Fitting a small helical binder to a cupin domain

A proline sits in a loop of the target, its ring offering a small nonpolar surface for a binder to lean on. The target is a cupin type-2 domain-containing protein from Burkholderiales, and the binder is a 64-residue helical miniprotein. Every structure and change in binding described here comes from computation, not experiment.

Target sequence: MNVTRSHEGQTVQVLGDRVTIKLPSDQSTHGLSIVTVHVPPGSGTPCVTHAQEEEVYFVLEGELLMHTPTERHHLQAGDMVHLPPLTPHGYRNPGEQPACFLAWTVGGPMDRFFVKMAESVHELPRDLDRMQAVMAEHGVECVS

Starting binder: NDEERKKAVEEFKEALEIIRKKSSGSSEESKKMAKFVFEMFGMKFKDSEVYDEFQKIFKEFMKQ

Structure prediction before any mutation:
Amino acid sequence: MNVTRSHEGQTVQVLGDRVTIKLPSDQSTHGLSIVTVHVPPGSGTPCVTHAQEEEVYFVLEGELLMHTPTERHHLQAGDMVHLPPLTPHGYRNPGEQPACFLAWTVGGPMDRFFVKMAESVHELPRDLDRMQAVMAEHGVECVS
Amino acid sequence: NDEERKKAVEEFKEALEIIRKKSSGSSEESKKMAKFVFEMFGMKFKDSEVYDEFQKIFKEFMKQ
């Protein structure tokens, strides 16, 4: 039995968001990774796909706008979204308060992607080439 | 302020120039990345009047 406390876990800055790794994929028998994502007001990511990863986002605090080119879904604390592989998705915090969601991932090491992004991408536009390379390496593709 | 606005616009132009010079992708891949970057910059500067400048620059890039 392995307990991770609320203040524990590797924390990295990925673009505008703070990501805390609660369960690293290399410490899970079946390659499960669990992170929390803290999203400041107005922050988020554009729409992408993941080649192999199946994800679930569960909103812990605040509100989260999930979007694709054709859909928009407002989530509140307690709401969840399921993202099979190759499902287009982006998110944004449309509110004026911080948002936080829990992300479960299987099928690929998304926690390693977040760490690599944080290590390689500190400032745009300077690190844009590095961002593209990390995204390609981890099968993260732009949609819109 | 005007100085911050000009800097943000210059940074966005620089980002699109990096995308153009990286000829490893097709024109379609460059356009997808340009849209991704446009959205990232728009979120970062949401209180700024620079969004209209970003949109104008982005539309010119997409014509190519």

That proline is the target's P46, and the binder's second helix lies across it. The binder's first helix rests against target P125, in another loop, and L128, in a helix. Each step applies a pair of mutations to the working design, the best binder so far, and is compared with it.

Step 1 combines A15→I in the first helix with K32→L in the second. A15 grazes target P125 and L128, and K32 grazes target C142 and S144. The pair scores far below the working design. No reliable bound structure emerges, so the cause is unclear, though isoleucine may need more room than the alanine leaves.

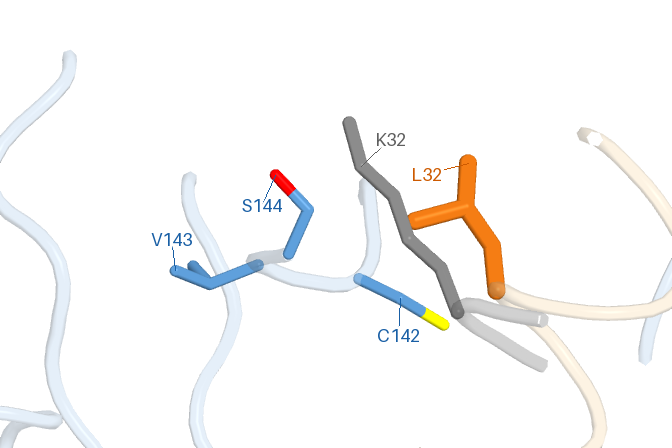
K32→L near target C142 and S144, with the old side chain in gray, the new one in orange and target residues in blue. Throughout, dashed lines are the polar contacts of just the one model drawn; the description keeps to bonds found in a majority of the models.

Step 2 makes E14→G and F36→I. E14 touches target P125, while F36 nestles among target P46, V48, M131, M135 and C142. Computed binding goes down sharply, and the binder cannot be placed with confidence. Isoleucine probably underfills that nonpolar hollow, and glycine may also loosen the first helix.

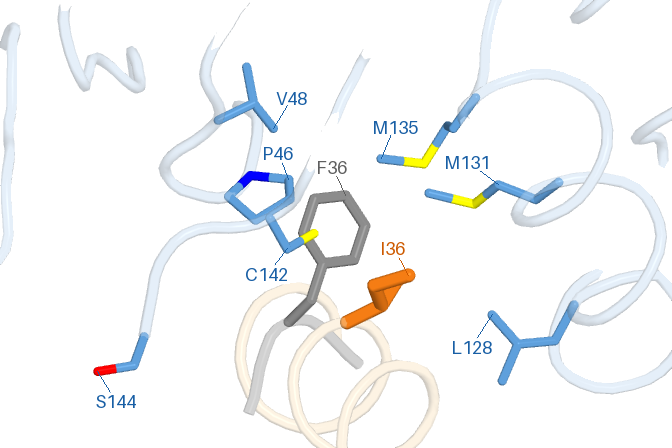
F36→I among target P46, V48, M131, M135 and C142.

Step 3 pairs E11→Y with M40→G. E11 rests on target P125, and M40 on target L15 and P46. The change is predicted to be strongly deleterious, leaving no dependable model of the complex. Removing a nonpolar side chain from mid-interface is the likelier cause, though the tyrosine may contribute.

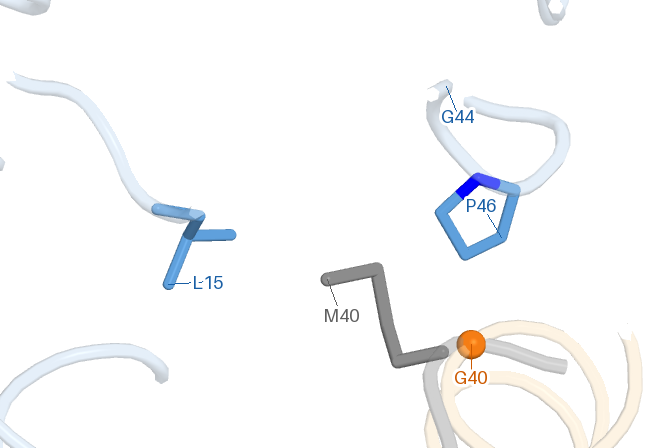
M40→G beside target L15 and P46.

Step 4 tries E11→M and E39→Y, replacing glutamates that touch target P125 and P46, respectively. This is computed to be unfavorable. M11 keeps its contact, and Y39 lies against target T45, P46 and H67, hydrogen bonding to the histidine. Binder M43 loses target P46, however, so the new contacts may come at a neighbor's expense.

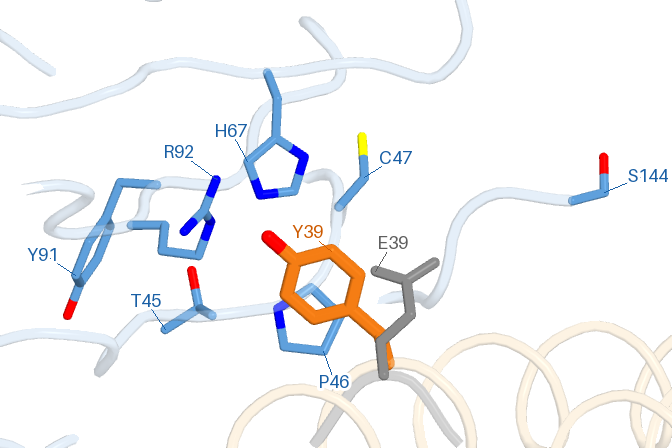
E39→Y near target T45, P46 and H67.

Step 5 brings M33→T and E39→W. In the working design, M33 meets target Q132 and C142, and E39 meets target P46. The mutations are expected to hurt badly. Without a trustworthy bound structure we can only infer why: threonine is short and suits helices poorly, and an aromatic ring may fit awkwardly at binder position 39.

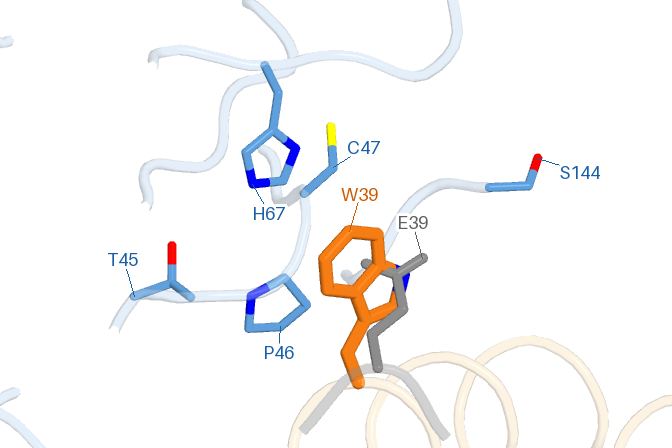
E39→W near target T45, P46 and H67.

Step 6 introduces E11→L, at the contact with target P125, and M33→F, at the contact with target Q132 and C142. Computed binding goes up, and both mutations enter the working design. L11 stays on the proline, while F33 settles against L128, M131 and Q132 of the target helix. Binder M40 trades target L15 for L124 and M131, and the backbone of binder M43 gains a hydrogen bond to target R92. Better nonpolar packing is a plausible explanation, but the mutations share the credit.

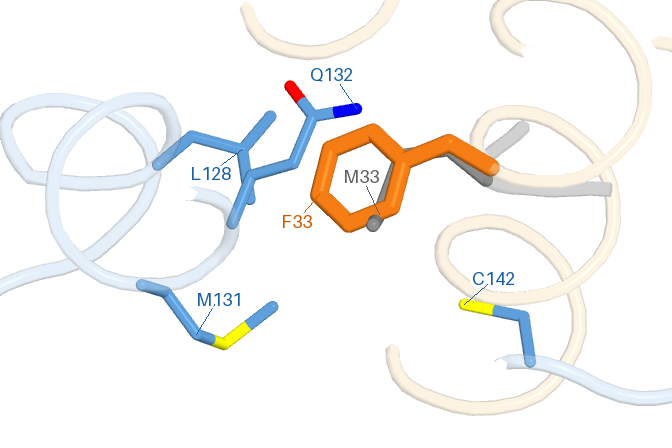
M33→F with target L128, M131, Q132 and C142.

Step 7 combines K35→S with F36→I. K35 leans on target S144, and F36 occupies the hollow beside target P46. The result scores far below the working design, with no convincing placement of the binder. F36→I has now fared badly with different partners, which suggests that the ring matters.

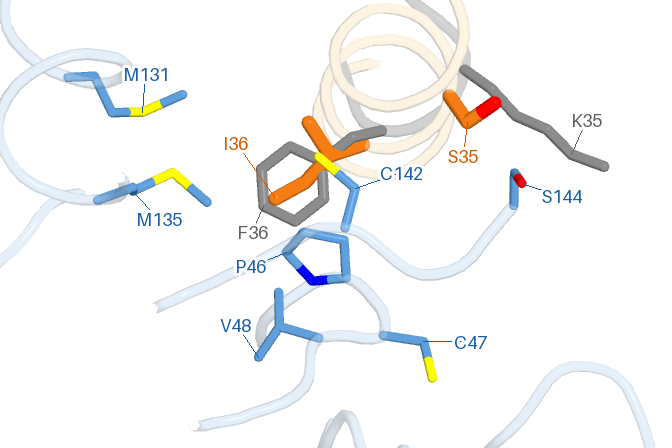
F36→I and K35→S near target P46, V48, M135 and S144.

Step 8 makes F33→I and M43→R. F33 lies on the target helix, and M43 covers target G44, T45, P46 and R92. The pair is computed to be highly unfavorable. I33 retains only target Q132. R43 hydrogen bonds to the backbone of target L15 and G44 but leaves P46 and R92, and binder K46 ends up near the like-charged R92. The new polar contacts apparently cannot offset the lost packing and added repulsion.

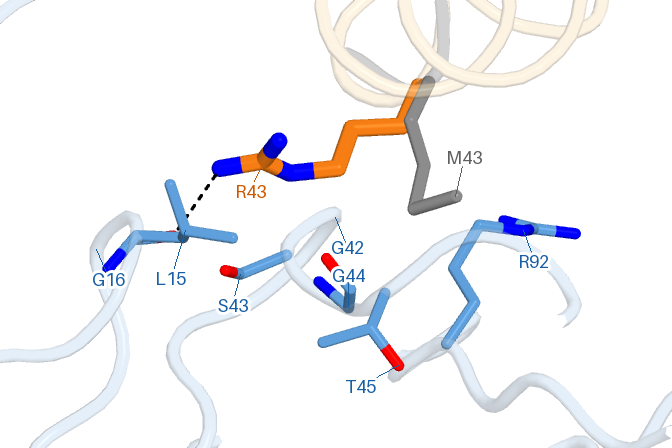
M43→R near target L15, S43, G44 and R92.

Step 9 tries G25→Q and M40→L. G25, in a binder loop, has no lasting target contact, while M40 touches target P46, L124 and M131. The change is predicted to be beneficial, and both mutations are carried forward. Q25 hydrogen bonds to target Q132, and L40 fits against target L15, P46 and M131. Binder I18 and F41 also pick up target L128 and P125, respectively. The gain could come from the hydrogen bond, from the more compact leucine, or from both.

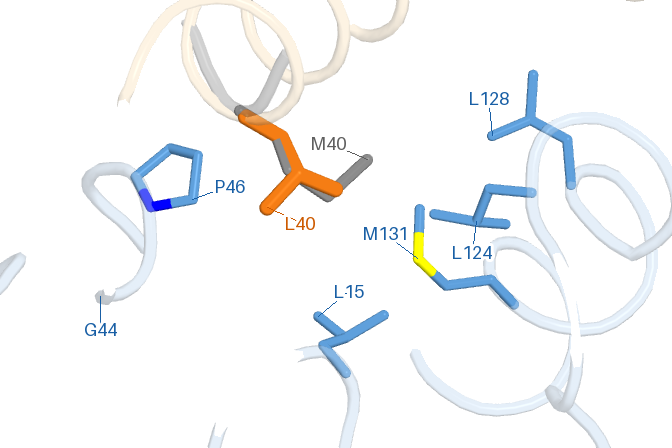
M40→L among target L15, P46, L124 and M131.

Step 10 makes R20→A in the first helix and Y51→Q in the third, neither at a steady contact with the target. It is predicted to be neutral, so the working design stands. The new residues also stay clear of the target, and small contact shifts elsewhere seem to matter little.

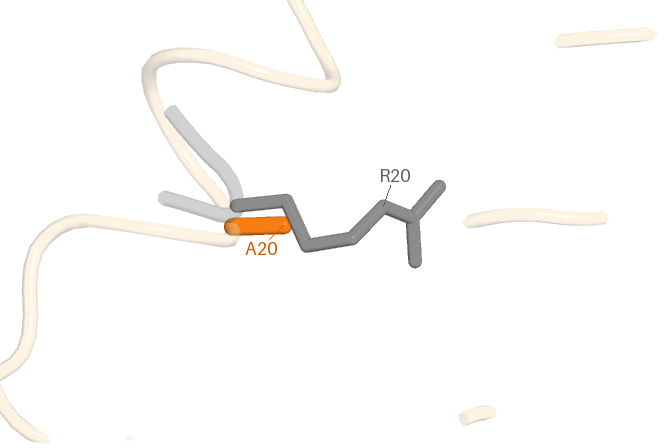
R20→A, with no target residue close enough to draw.

Step 11 pairs A15→L with M43→L. A15 only brushes target P125 and L128, and M43 spans target G44 through P46, plus R92. Computed binding goes down. Binder L15 now presses on target L124, P125 and L128, but binder I18, V37 and L40 each lose a contact, and L43 no longer reaches target P46 or hydrogen bonds to R92. Extra bulk at position 15 may wedge its neighbors away.

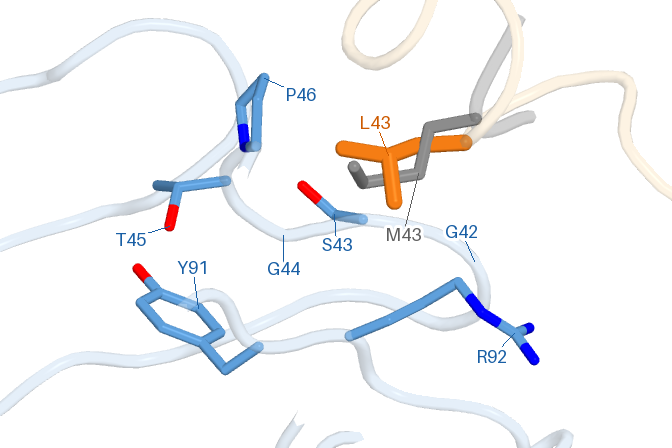
M43→L near target G44, T45, P46 and R92.

Step 12 brings A15→V, beside target P125 and L128, and K32→Y, which replaces a lysine now resting on target C142 and S144. This is expected to hurt considerably. V15 touches only the proline, and Y32 simply repeats the lysine's contacts. Binder I19 and L40 lose packing, and Q25 loses its hydrogen bond. Even valine may be too large at position 15.

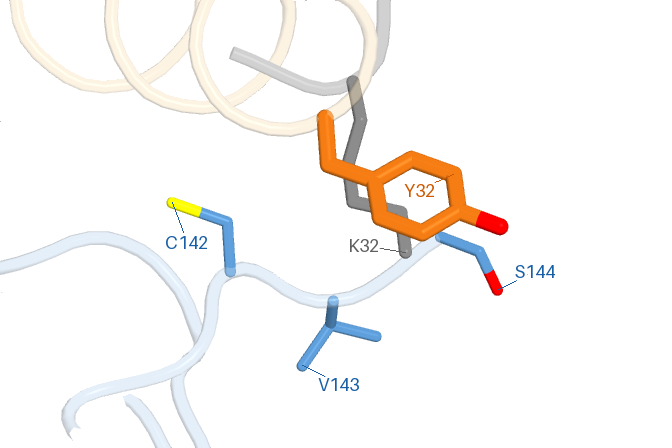
K32→Y beside target C142, V143 and S144.

Step 13 makes S27→K and E29→K at the start of the second helix, where neither residue holds a contact with the target. It scores level with the working design and is not adopted. K27 stays out of reach and K29 just skims target Q132, so added positive charge seems to count for little here.

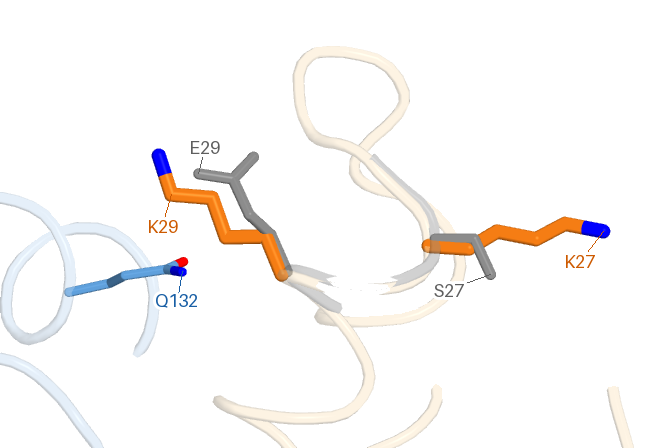
E29→K and S27→K, shown with target Q132.

Step 14 tries A15→L with E28→D. The alanine lightly touches target P125 and L128, and E28 has no stable partner on the target. The pair is predicted to be strongly deleterious. The leucine packs against both target residues, but binder V37 and F41 lose their holds on them, while D28 remains away from the interface. Crowding at position 15 again looks likely, although aspartate could also weaken the helix.

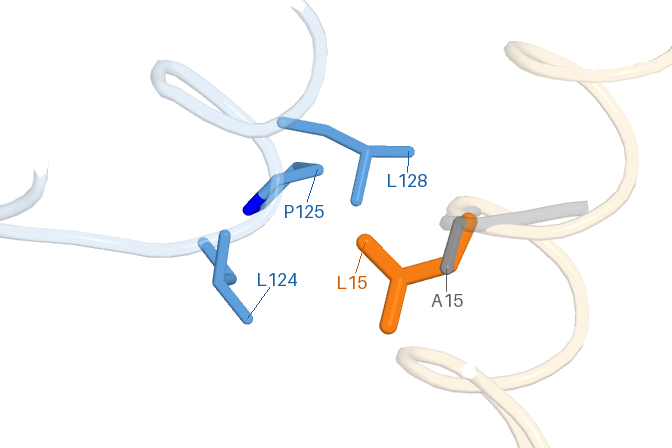
A15→L against target L124, P125 and L128.

Step 15 combines E14→Y and V37→Y, whose original side chains touch target P125 and L128, respectively. Computed binding goes down steeply. Y14 keeps the proline, and Y37 adds target L124. Yet binder I18 loses target P125, and F41 loses both L124 and P125. The rings seem to displace packing that was already there.

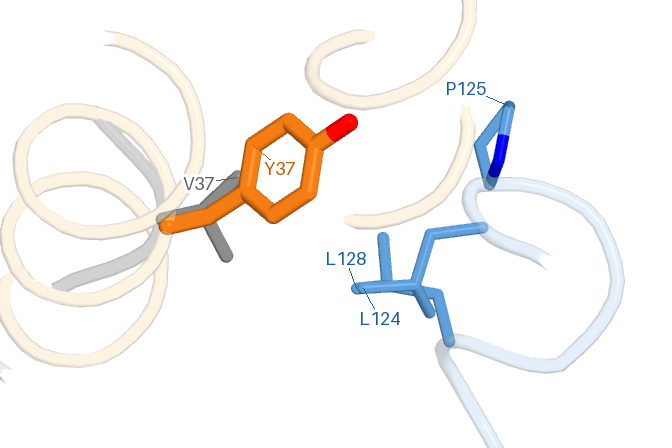
V37→Y near target L124, P125 and L128.

Step 16 makes I19→Y and M43→H. I19 sits on target L128, and M43 on the stretch leading into target P46. This scores far below the working design. Y19 hydrogen bonds to target Q132, while binder K22 and Q25 lose their own bonds to it. H43 bonds to the backbone of target G42 but gives up G44, T45 and P46. Both mutations exchange nonpolar contact for a hydrogen bond, apparently a poor trade.

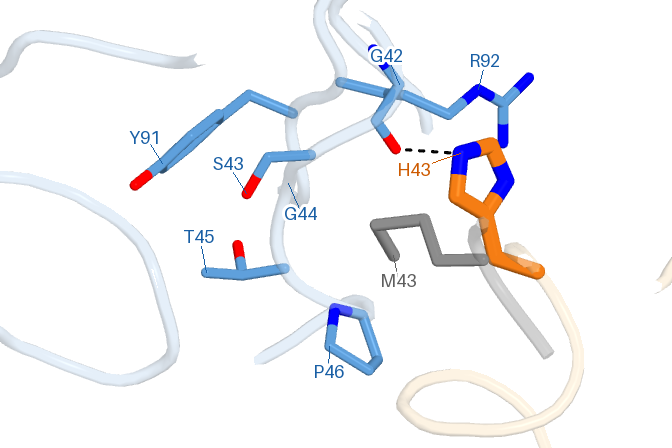
M43→H near target G42, G44, P46 and R92.

Step 17 pairs F33→M with F41→V. F33 covers target L128, M131 and Q132, and F41 meets target L124 and P125. The change is computed to be very unfavorable. M33 returns to target Q132 and C142, V41 makes no steady contact, and binder V37 and L40 slip off the target helix. The loss of either ring could be responsible.

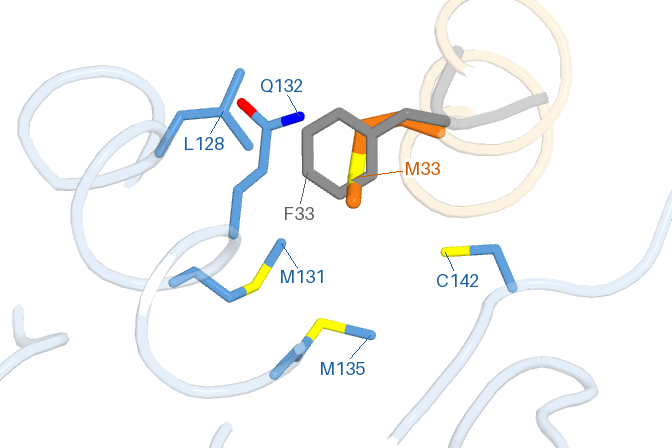
F33→M with target L128, M131, Q132 and C142.

Step 18 introduces I18→V and F36→D. I18 touches target P125 and L128, and F36 fills the hollow lined by target V48, M131 and M135. The mutations are expected to hurt severely, and no credible complex is obtained. Aspartate would leave the hollow underfilled and put a charge among nonpolar groups, probably a greater cost than shortening I18.

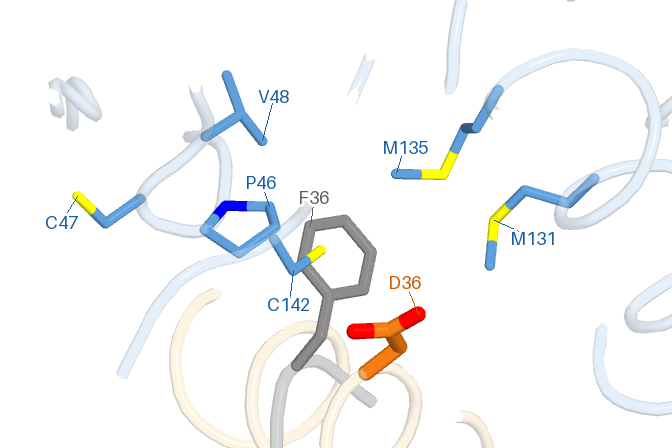
F36→D among target P46, V48, M131 and M135.

Step 19 tries K35→L, next to target S144, and V37→M, next to target L128. The pair scores below the working design. L35 keeps its contact and M37 extends to target M131, but binder L40 loses that same methionine, and I18 and F41 also shed contacts. A longer residue at position 37 seems to compete with its neighbors.

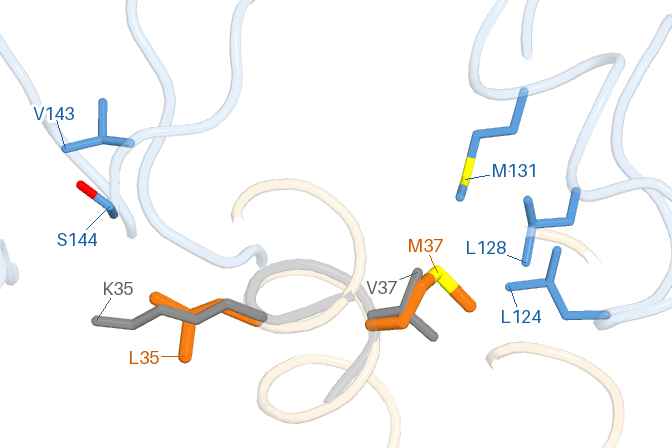
V37→M and K35→L near target L128, M131 and S144.

The best design overall is the one from step 9, carrying E11→L, G25→Q, M33→F and M40→L. It scores above the starting binder, and its interface is modelled with confidence.

Final binder: NDEERKKAVELFKEALEIIRKKSSQSSEESKKFAKFVFELFGMKFKDSEVYDEFQKIFKEFMKQ

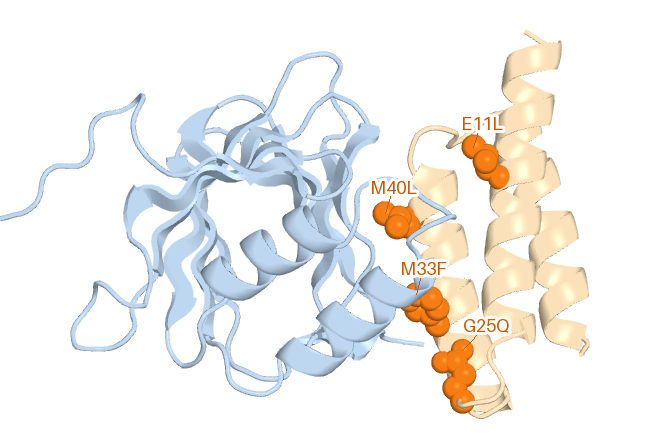
The final complex, with the target in pale blue, the binder in pale orange and side chains that differ from the start as orange spheres.

The predictions favor a closely fitted nonpolar core, with the caution that no mutation was tested alone. On the binder, they favor phenylalanine at 36 for the hollow beside target P46, another at 33 against the target helix, leucine at 40, and a flexible methionine at 43 along target G44 to P46. Binder L11, I18, I19 and F41 cover the patch formed by target L124, P125 and L128. At the rim, polar K22 and Q25 hydrogen bond to target Q132, while binder positions 20, 27, 29 and 51 appear tolerant of change.

The predictions argue against enlarging binder A15 or V37, placing an aromatic ring at 39, shrinking or charging F36, and putting glycine in the contact helices. Extra positive charge near target R92 also looks risky. Above all, they favor new contacts that leave the existing packing in place.